The target is a dinitrogenase iron-molybdenum cofactor biosynthesis domain-containing protein from a Spirochaetota bacterium.

Target sequence: MNGVVNKKMKLAFCVKGNDFPLSLDDRFGRSDKFCIVESRTGERLKMVENTMKDLSGSAGVGVVQLLFEEGVEGIVAPHLGPTAEDARNKVNMKLWDQGDSKNVDDALYSWEEGNLKEITGDDKPQGMYRA

Starting minibinder: SEAREELRERLREFRELFGDAEDVAEIERIVRAHLERAESGPLTEEDVTELRRALFQYLVGRGGEEGEEEEEASFIAFFLARSMIEALEEIVAQ

Predicted complex (target, then binder):
């Protein structure tokens, strides 16, 4: 079965600030904003403000919704909470752990090299989420 | 239009394959409501975003017990929803 996802993916990163290179935010639901990238080319498609960061609860689910509405197919992110992870799985959005990456360019390079851990539906929670 | 008719044909095909499953009927209802809103004018990227929003709310809000049967139903619902979004994206990209 060839890939359901062509080799082209809208990939989102949690980012903060206005500097170049764009710094990764270490928060998901409370991220400052998001950078959406075309994974094949590295082209920055869009910067998206995080309108969900002021929610008293479920900010992470709101972020999954926001990114899904933008057509995002995968995220490179810090830890997601359990409710955000449930939402992500229900819309089949892929997730990679951003790890120690400092900025979008480094994280994308690591992603292209296969050096970021993908968090799949087979991973069992053990009270510690890396992505 | 031909594109709207293609969306309707995709809905019929999925209904025939998956029968009376509640997810199929509800996704069909959501897509048909969207087609009615867009009937008189050209379809836009906002129409795609609105359909994604509606289908997200359905996919995440659908209740269900855990288990293999619910996982299969969830995959079918996602697959149908994605197919409809992709069809609309093709229309808008024209």
């Amino acid at each position: 079965m060839n890939g359901v996802v062509n080799k082209k993916m809208k990939l989102a990163f949690c980012v903060k600030g206005n500097d170049f290179p764009l710094s990764l935010d270490d928060r998901f639901g409370r991220s400052d904003k998001f950078c959406i990238v075309e994974s094949r080319t590295g082209e920055r498609l869009k910067m998206v403000e995080n309108t969900m960061k002021d929610l008293s609860g479920s900010a992470g689910v709101g972020v999954v919704q926001l990114l899904f509405e933008e057509g995002v197919e995968g995220i490179v992110a810090p830890h997601l909470g359990p409710t955000a992870e449930d939402a992500r799985n229900k819309v089949n959005m892929k997730l990679w752990d951003q790890g120690d990456s400092k900025n979008v360019d480094d994280a994308l390079y690591s992603w292209e090299e296969g050096n970021l851990k993908e968090i799949t539906g087979d991973d069992k929670p053990q009270g510690m989420y890396r992505a | 239009s031909e594109a709207r008719e293609e969306l309707r044909e995709r809905l019929r095909e999925f209904r025939e394959l998956f029968g009376d499953a509640e997810d199929v009927a509800e996704i069909e209802r959501i897509v048909r409501a969207h087609l009615e809103r867009a009937e008189s004018g050209p379809l836009t990227e906002e129409d795609v975003t609105e359909l994604r929003r509606a289908l997200f709310q359905y996919l995440v809000g659908r209740g269900g017990e855990e288990g293999e049967e619910e996982e299969e139903a969830s995959f079918i619902a996602f697959f149908l929803a994605r197919s409809m979004i992709e069809a609309l994206e093709e229309i808008v990209a024209q």

All structures and binding effects here are model predictions, and experiments might show something different.

## Position 85

What does I85K do in the binder's fourth helix, where isoleucine rests against the target's F68? Predicted binding is sharply reduced. The lysine only grazes F68, the binder shifts, and its F78 loses contact with the target's V91. A charged side chain is probably a poor partner for this aromatic surface.

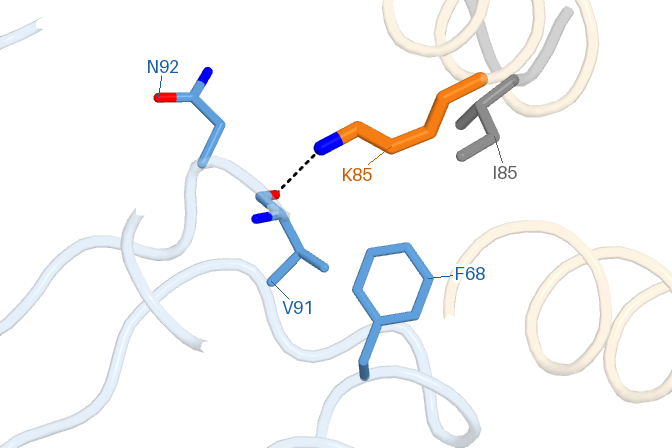
I85K near target F68, V91 and N92, with the old binder laid onto the new pose, the old side chain gray, the new one orange and target residues blue. Throughout, dashed lines are the polar contacts of just the one model drawn; the description keeps to bonds found in a majority of the models.

## Position 71

Does E71R matter, given that this binder glutamate has no lasting contact with the target? The replacement is predicted to boost binding, and the mutant becomes the working design. The arginine makes no lasting contact either. It may ease repulsion within a glutamate-rich stretch of the binder, but that is only a guess.

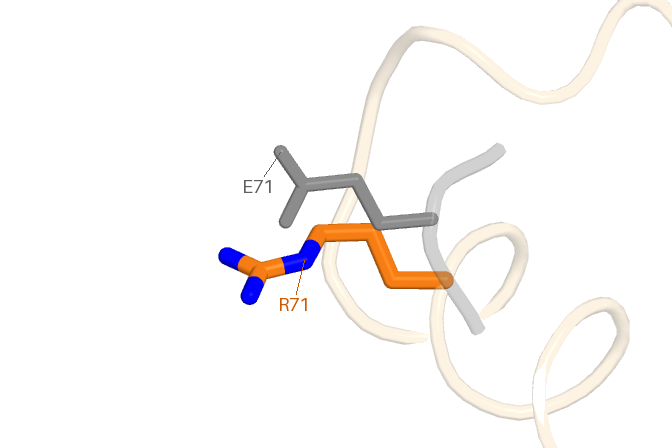
E71R, with no target residue close enough to draw.

## Positions 53 and 78

What happens with R53Y and F78Y together? The binder's R53 forms a salt bridge with target E69, while F78 lies against target V91 and N92. The pair is predicted to diminish binding greatly, leaving no reliable bound arrangement. Losing the salt bridge is a plausible cause, though the tyrosine at 78 could also be responsible.

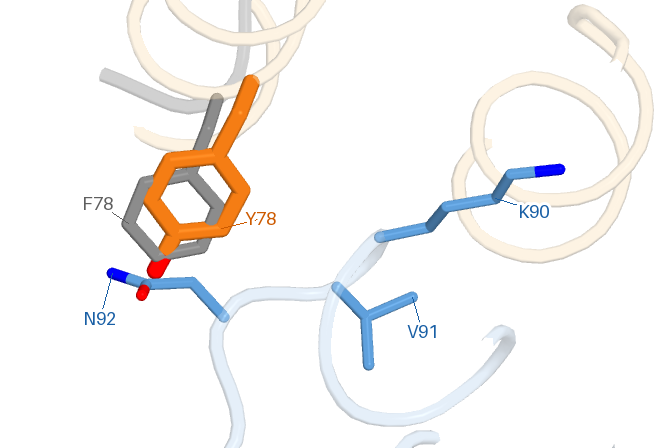
F78Y beside target K90, V91 and N92.

## Position 56

How does F56M fare? This phenylalanine in the binder's third helix nestles among target V64, Q65, F68 and V91. Predicted binding drops steeply, and the binder cannot be placed with confidence. Methionine is also hydrophobic, so the patch may need the particular shape of a flat, rigid ring.

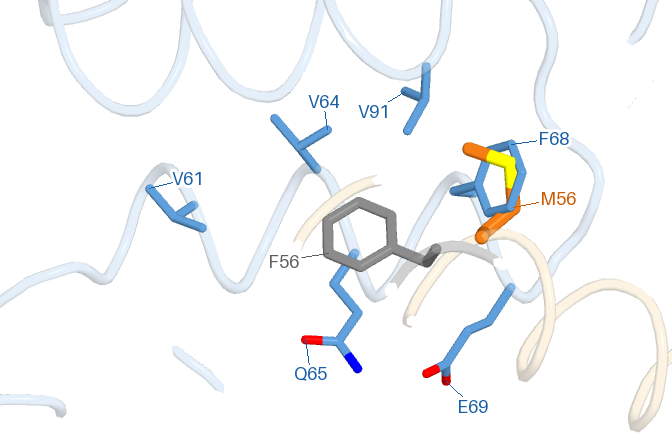
F56M laid onto the earlier pose, among target V64, Q65, F68 and V91.

## Positions 60 and 72

What comes of pairing V60M with E72R? The binder's V60 touches target A87 and has a backbone hydrogen bond to K90, while its E72 has no regular partner on the target. Predicted binding is much reduced. Methionine keeps both interactions and adds packing against K90, and R72 stays uninvolved, so the contacts do not explain the loss.

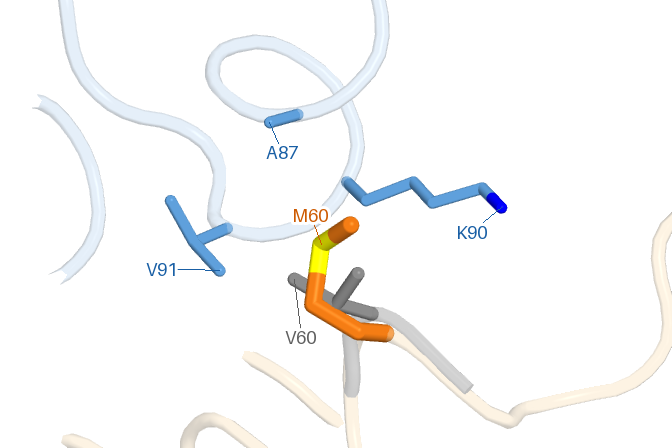
V60M beside target A87, K90 and V91.

## Positions 56 and 78

What if F56W enlarges the ring lying on target V64, Q65, F68 and V91, while F78T removes the one against V91 and N92? This mutant is predicted to diminish binding severely. W56 keeps the old neighbors and adds a hydrogen bond to Q65, T78 touches K90 and V91, and the binder's R82 reaches F68.

However, the binder's R52 loses a hydrogen bond to the backbone of target E69, and V60 comes away from A87. Those losses may outweigh the gains, though neither replacement can be singled out.

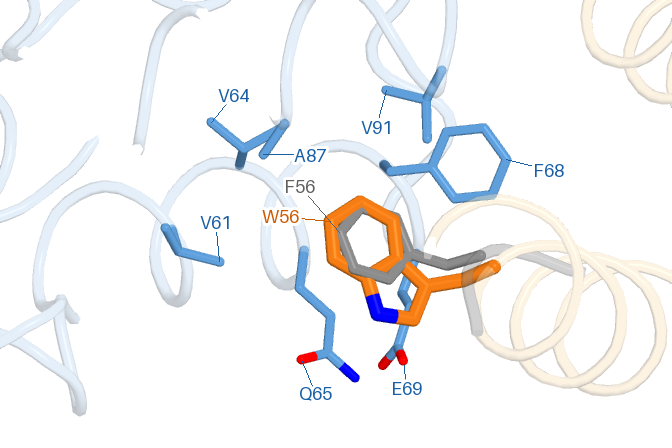
F56W among target V64, Q65, F68 and V91.

## Position 89

What is the effect of E89D, which shortens a binder glutamate that has no consistent target contact? Predicted binding falls a long way, and no dependable pose emerges. The contacts offer no explanation, but aspartate is less suited to helices than glutamate and might unsettle the fourth helix.

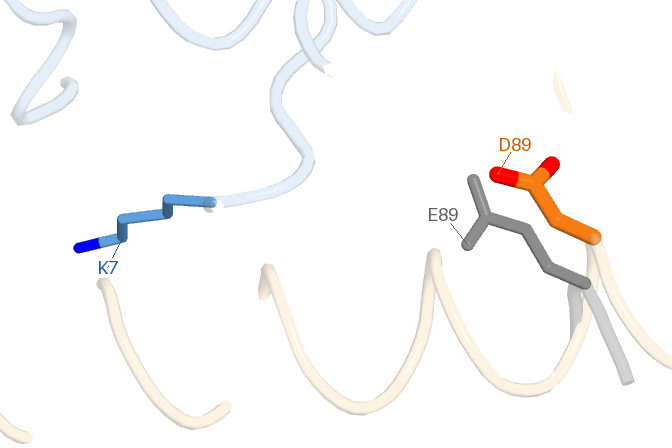
E89D with target K7.

## Positions 52 and 63

How do R52L and G63Q behave together? The binder's R52 lies along target F68, E69 and G71 and hydrogen-bonds to the E69 backbone, close to the like-charged K10. Its G63, in a loop, just brushes target K90.

Predicted binding is heavily reduced, and the binder's position becomes uncertain. Leucine's side chain cannot make that hydrogen bond, and the loop may depend on glycine's flexibility, so either could be the cause.

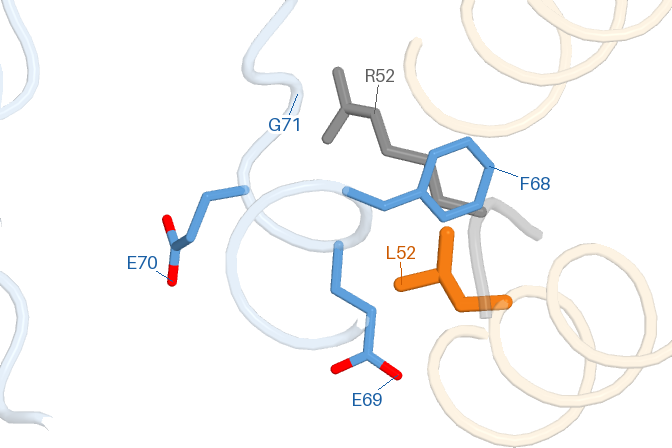
R52L beside target F68, E69, E70 and G71.

## Position 59

What does L59E do where the binder's leucine meets target V91? It is predicted to diminish binding by a wide margin. The glutamate only skims K90 and V91. It seems to give up a hydrophobic contact without earning a salt bridge to the lysine.

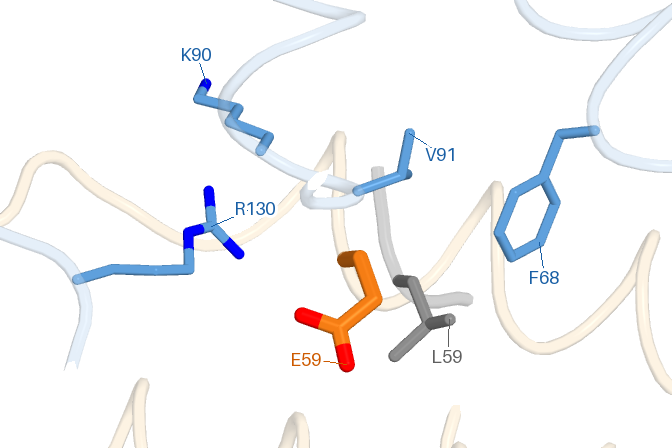
L59E near target F68, K90, V91 and R130.

## Positions 78 and 89

Does combining F78W with E89D change things? The binder's F78 sits on target V91 and N92, while its E89 has no stable contact. Predicted binding is far lower than in the working design.

W78 keeps both neighbors and hydrogen-bonds to the V91 backbone, D89 remains uninvolved, and the binder's I85 settles against F68. But R52 leaves target F68 and G71, and the binder's E86 approaches the like-charged target E73. Since E89D alone causes a large predicted loss, the tryptophan need not be to blame.

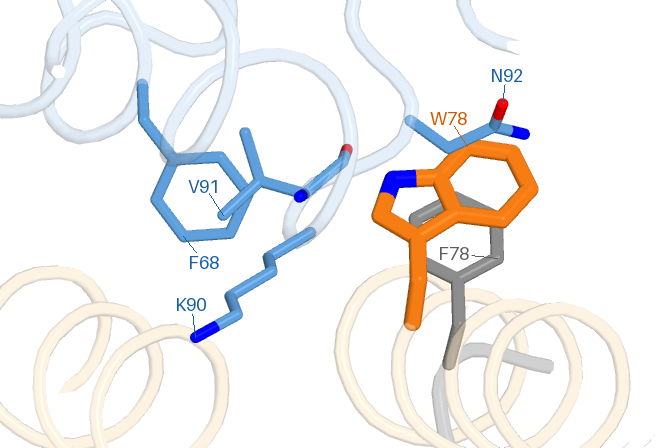
F78W beside target F68, K90, V91 and N92.

## Positions 52 and 78

What about two leucines, R52L and F78L? They replace the arginine spanning target F68, E69 and G71 and the ring against V91 and N92. Together they are predicted to diminish binding substantially.

L78 retains its neighbors, but L52 loses G71 and the hydrogen bond to E69. The binder shifts, and its R82 forms a salt bridge with target E73. The shorter reach at 52 is a likely contributor, though this mutant does not isolate it.

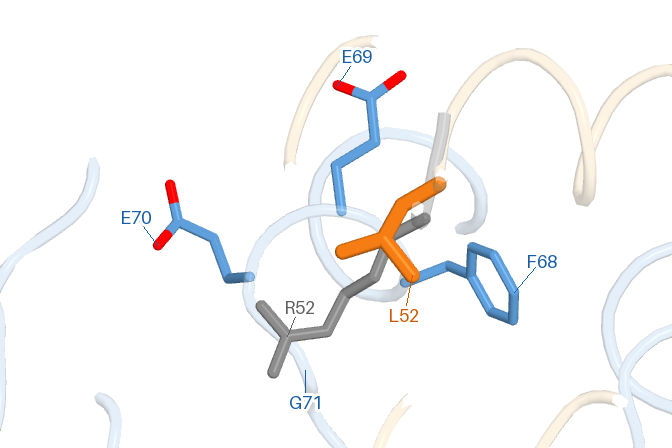
R52L near target F68, E69, E70 and G71.

## Positions 41 and 78

Where do G41E and F78Q lead? The binder's G41 is a loop residue without a steady target contact, and F78 again starts against target V91 and N92. Predicted binding is improved, and both replacements enter the working design.

Q78 hydrogen-bonds to the backbones of target N89 and K90 and lies against K90 and N92, while E41 makes no lasting contact. A flexible amide plausibly suits this spot, where a target helix ends and backbone groups are available. Still, neither replacement is tested alone, so the credit belongs to the pair.

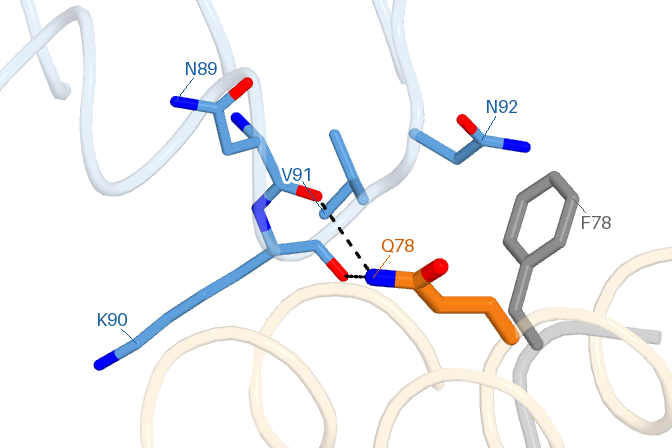
F78Q beside target N89, K90, V91 and N92.

## Positions 22 and 70

Do E22P and E70S have an effect? These glutamates, in the binder's second and fourth helices, have no persistent target contacts. Predicted binding is essentially unchanged, and the working design stays as it is. Neither new residue engages the target, which fits the neutral result.

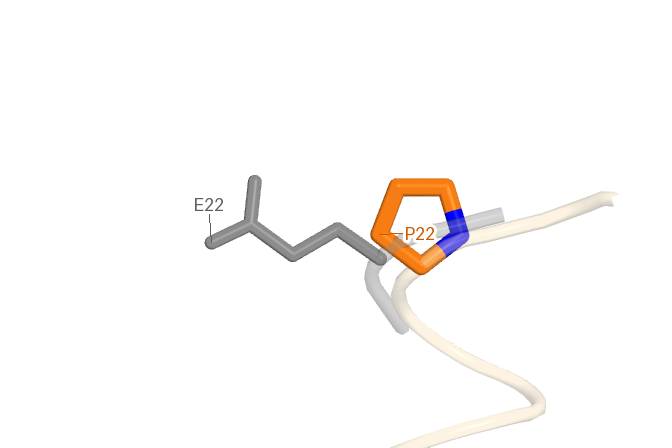
E22P, with no target residue close enough to draw.

## Positions 53 and 56

What follows from R53A with F56M? The binder's R53 pairs with target E69, and F56 covers V64, Q65, F68 and V91. Predicted binding is drastically reduced, with no convincing placement of the binder. F56M alone does the same in an earlier working design, so this says little about the salt bridge itself.

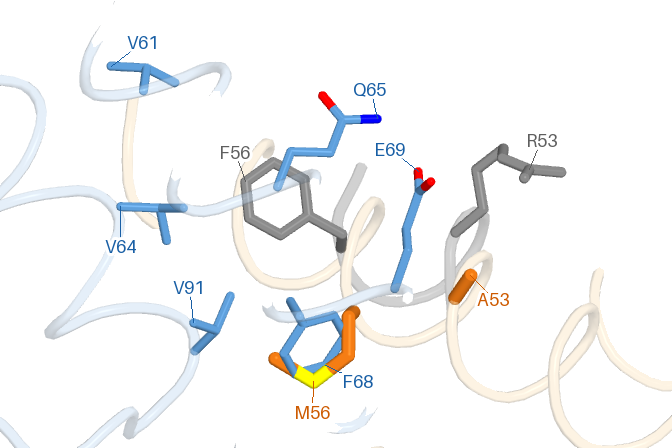
F56M and R53A laid onto the earlier pose, near target V64, Q65, F68, E69 and V91.

## Positions 56 and 59

How does the interface respond to F56I and L59I? Both original binder residues touch target V91, and F56 also meets V64, Q65 and F68. The mutant is predicted to diminish binding strongly and yields no trustworthy pose. Isoleucine branches close to the backbone and may fit this patch poorly despite being hydrophobic, though the two effects cannot be separated.

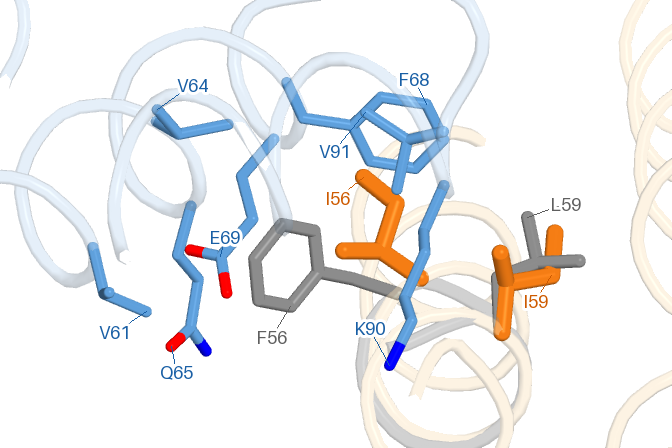
F56I and L59I laid onto the earlier pose, near target V64, F68, K90 and V91.

## Position 52

What does R52V do on its own? The binder's arginine runs along target F68, E69 and G71, bonding to the E69 backbone near K10. Predicted binding is much weaker. Valine still touches F68 and E69, but G71 and the hydrogen bond are lost and the binder moves. As the leucine mutants hint, arginine's length and polar tip appear to be worth any repulsion from K10.

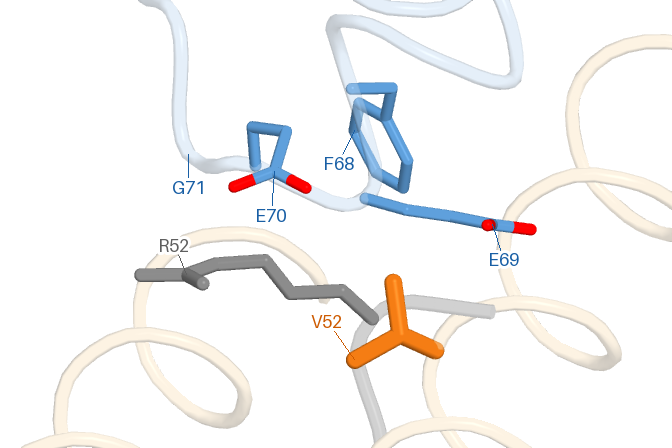
R52V beside target F68, E69, E70 and G71.

## Position 57

What about Q57H, at a binder residue that only lightly touches target Q65? Predicted binding stays about level, so the working design keeps its glutamine. Histidine makes the same glancing contact, suggesting that this position contributes little.

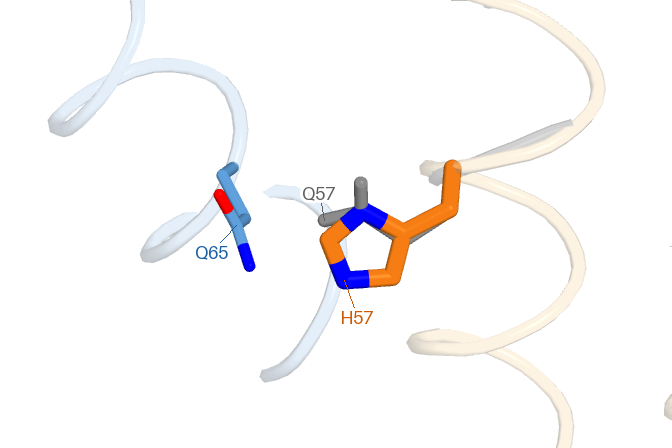
Q57H beside target Q65.

## The best design

The best design carries G41E, E71R and F78Q. Its predicted binding is greatly improved over the start, and its interface is modelled with confidence.

Its sequence: SEAREELRERLREFRELFGDAEDVAEIERIVRAHLERAESEPLTEEDVTELRRALFQYLVGRGGEEGEEEREASFIAQFLARSMIEALEEIVAQ

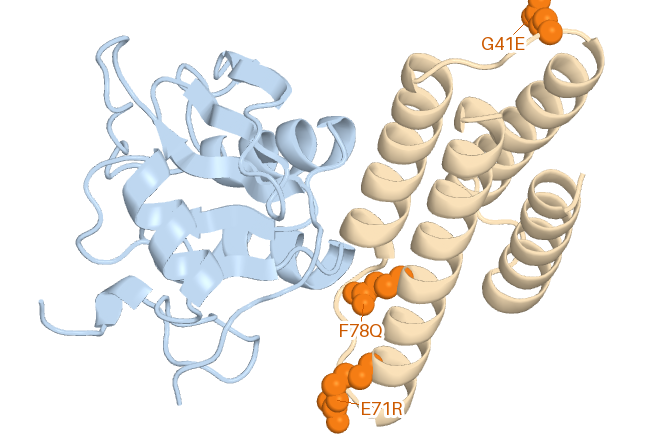
The whole final complex, with the target pale blue, the binder pale orange and the side chains that differ from the start as orange spheres.

## What this target wants

The predictions favor a hydrophobic center with polar edges. At the center, binder F56 covers target V64, Q65, F68 and V91, supported by L59 on V91 and V60 on A87, with a backbone hydrogen bond from V60 to K90. Phenylalanine looks like the best fit at 56, since every mutant that replaces it fares much worse.

At one edge, the predictions favor a long hydrogen-bond donor, R52, reaching the backbone of target E69. Beside it, R53 forms a salt bridge with E69, though its value is never tested alone. At the other edge, Q78 bonds to the backbones of target N89 and K90, and it is favored in combination with G41E. Away from the target, binder position 71 does better with arginine than glutamate.

The predictions argue against short hydrophobic residues at binder position 52, glutamate at 59, lysine at 85 and aspartate at 89. They also give no reason to chase extra contacts for their own sake, since several mutants gain one and still lose predicted binding.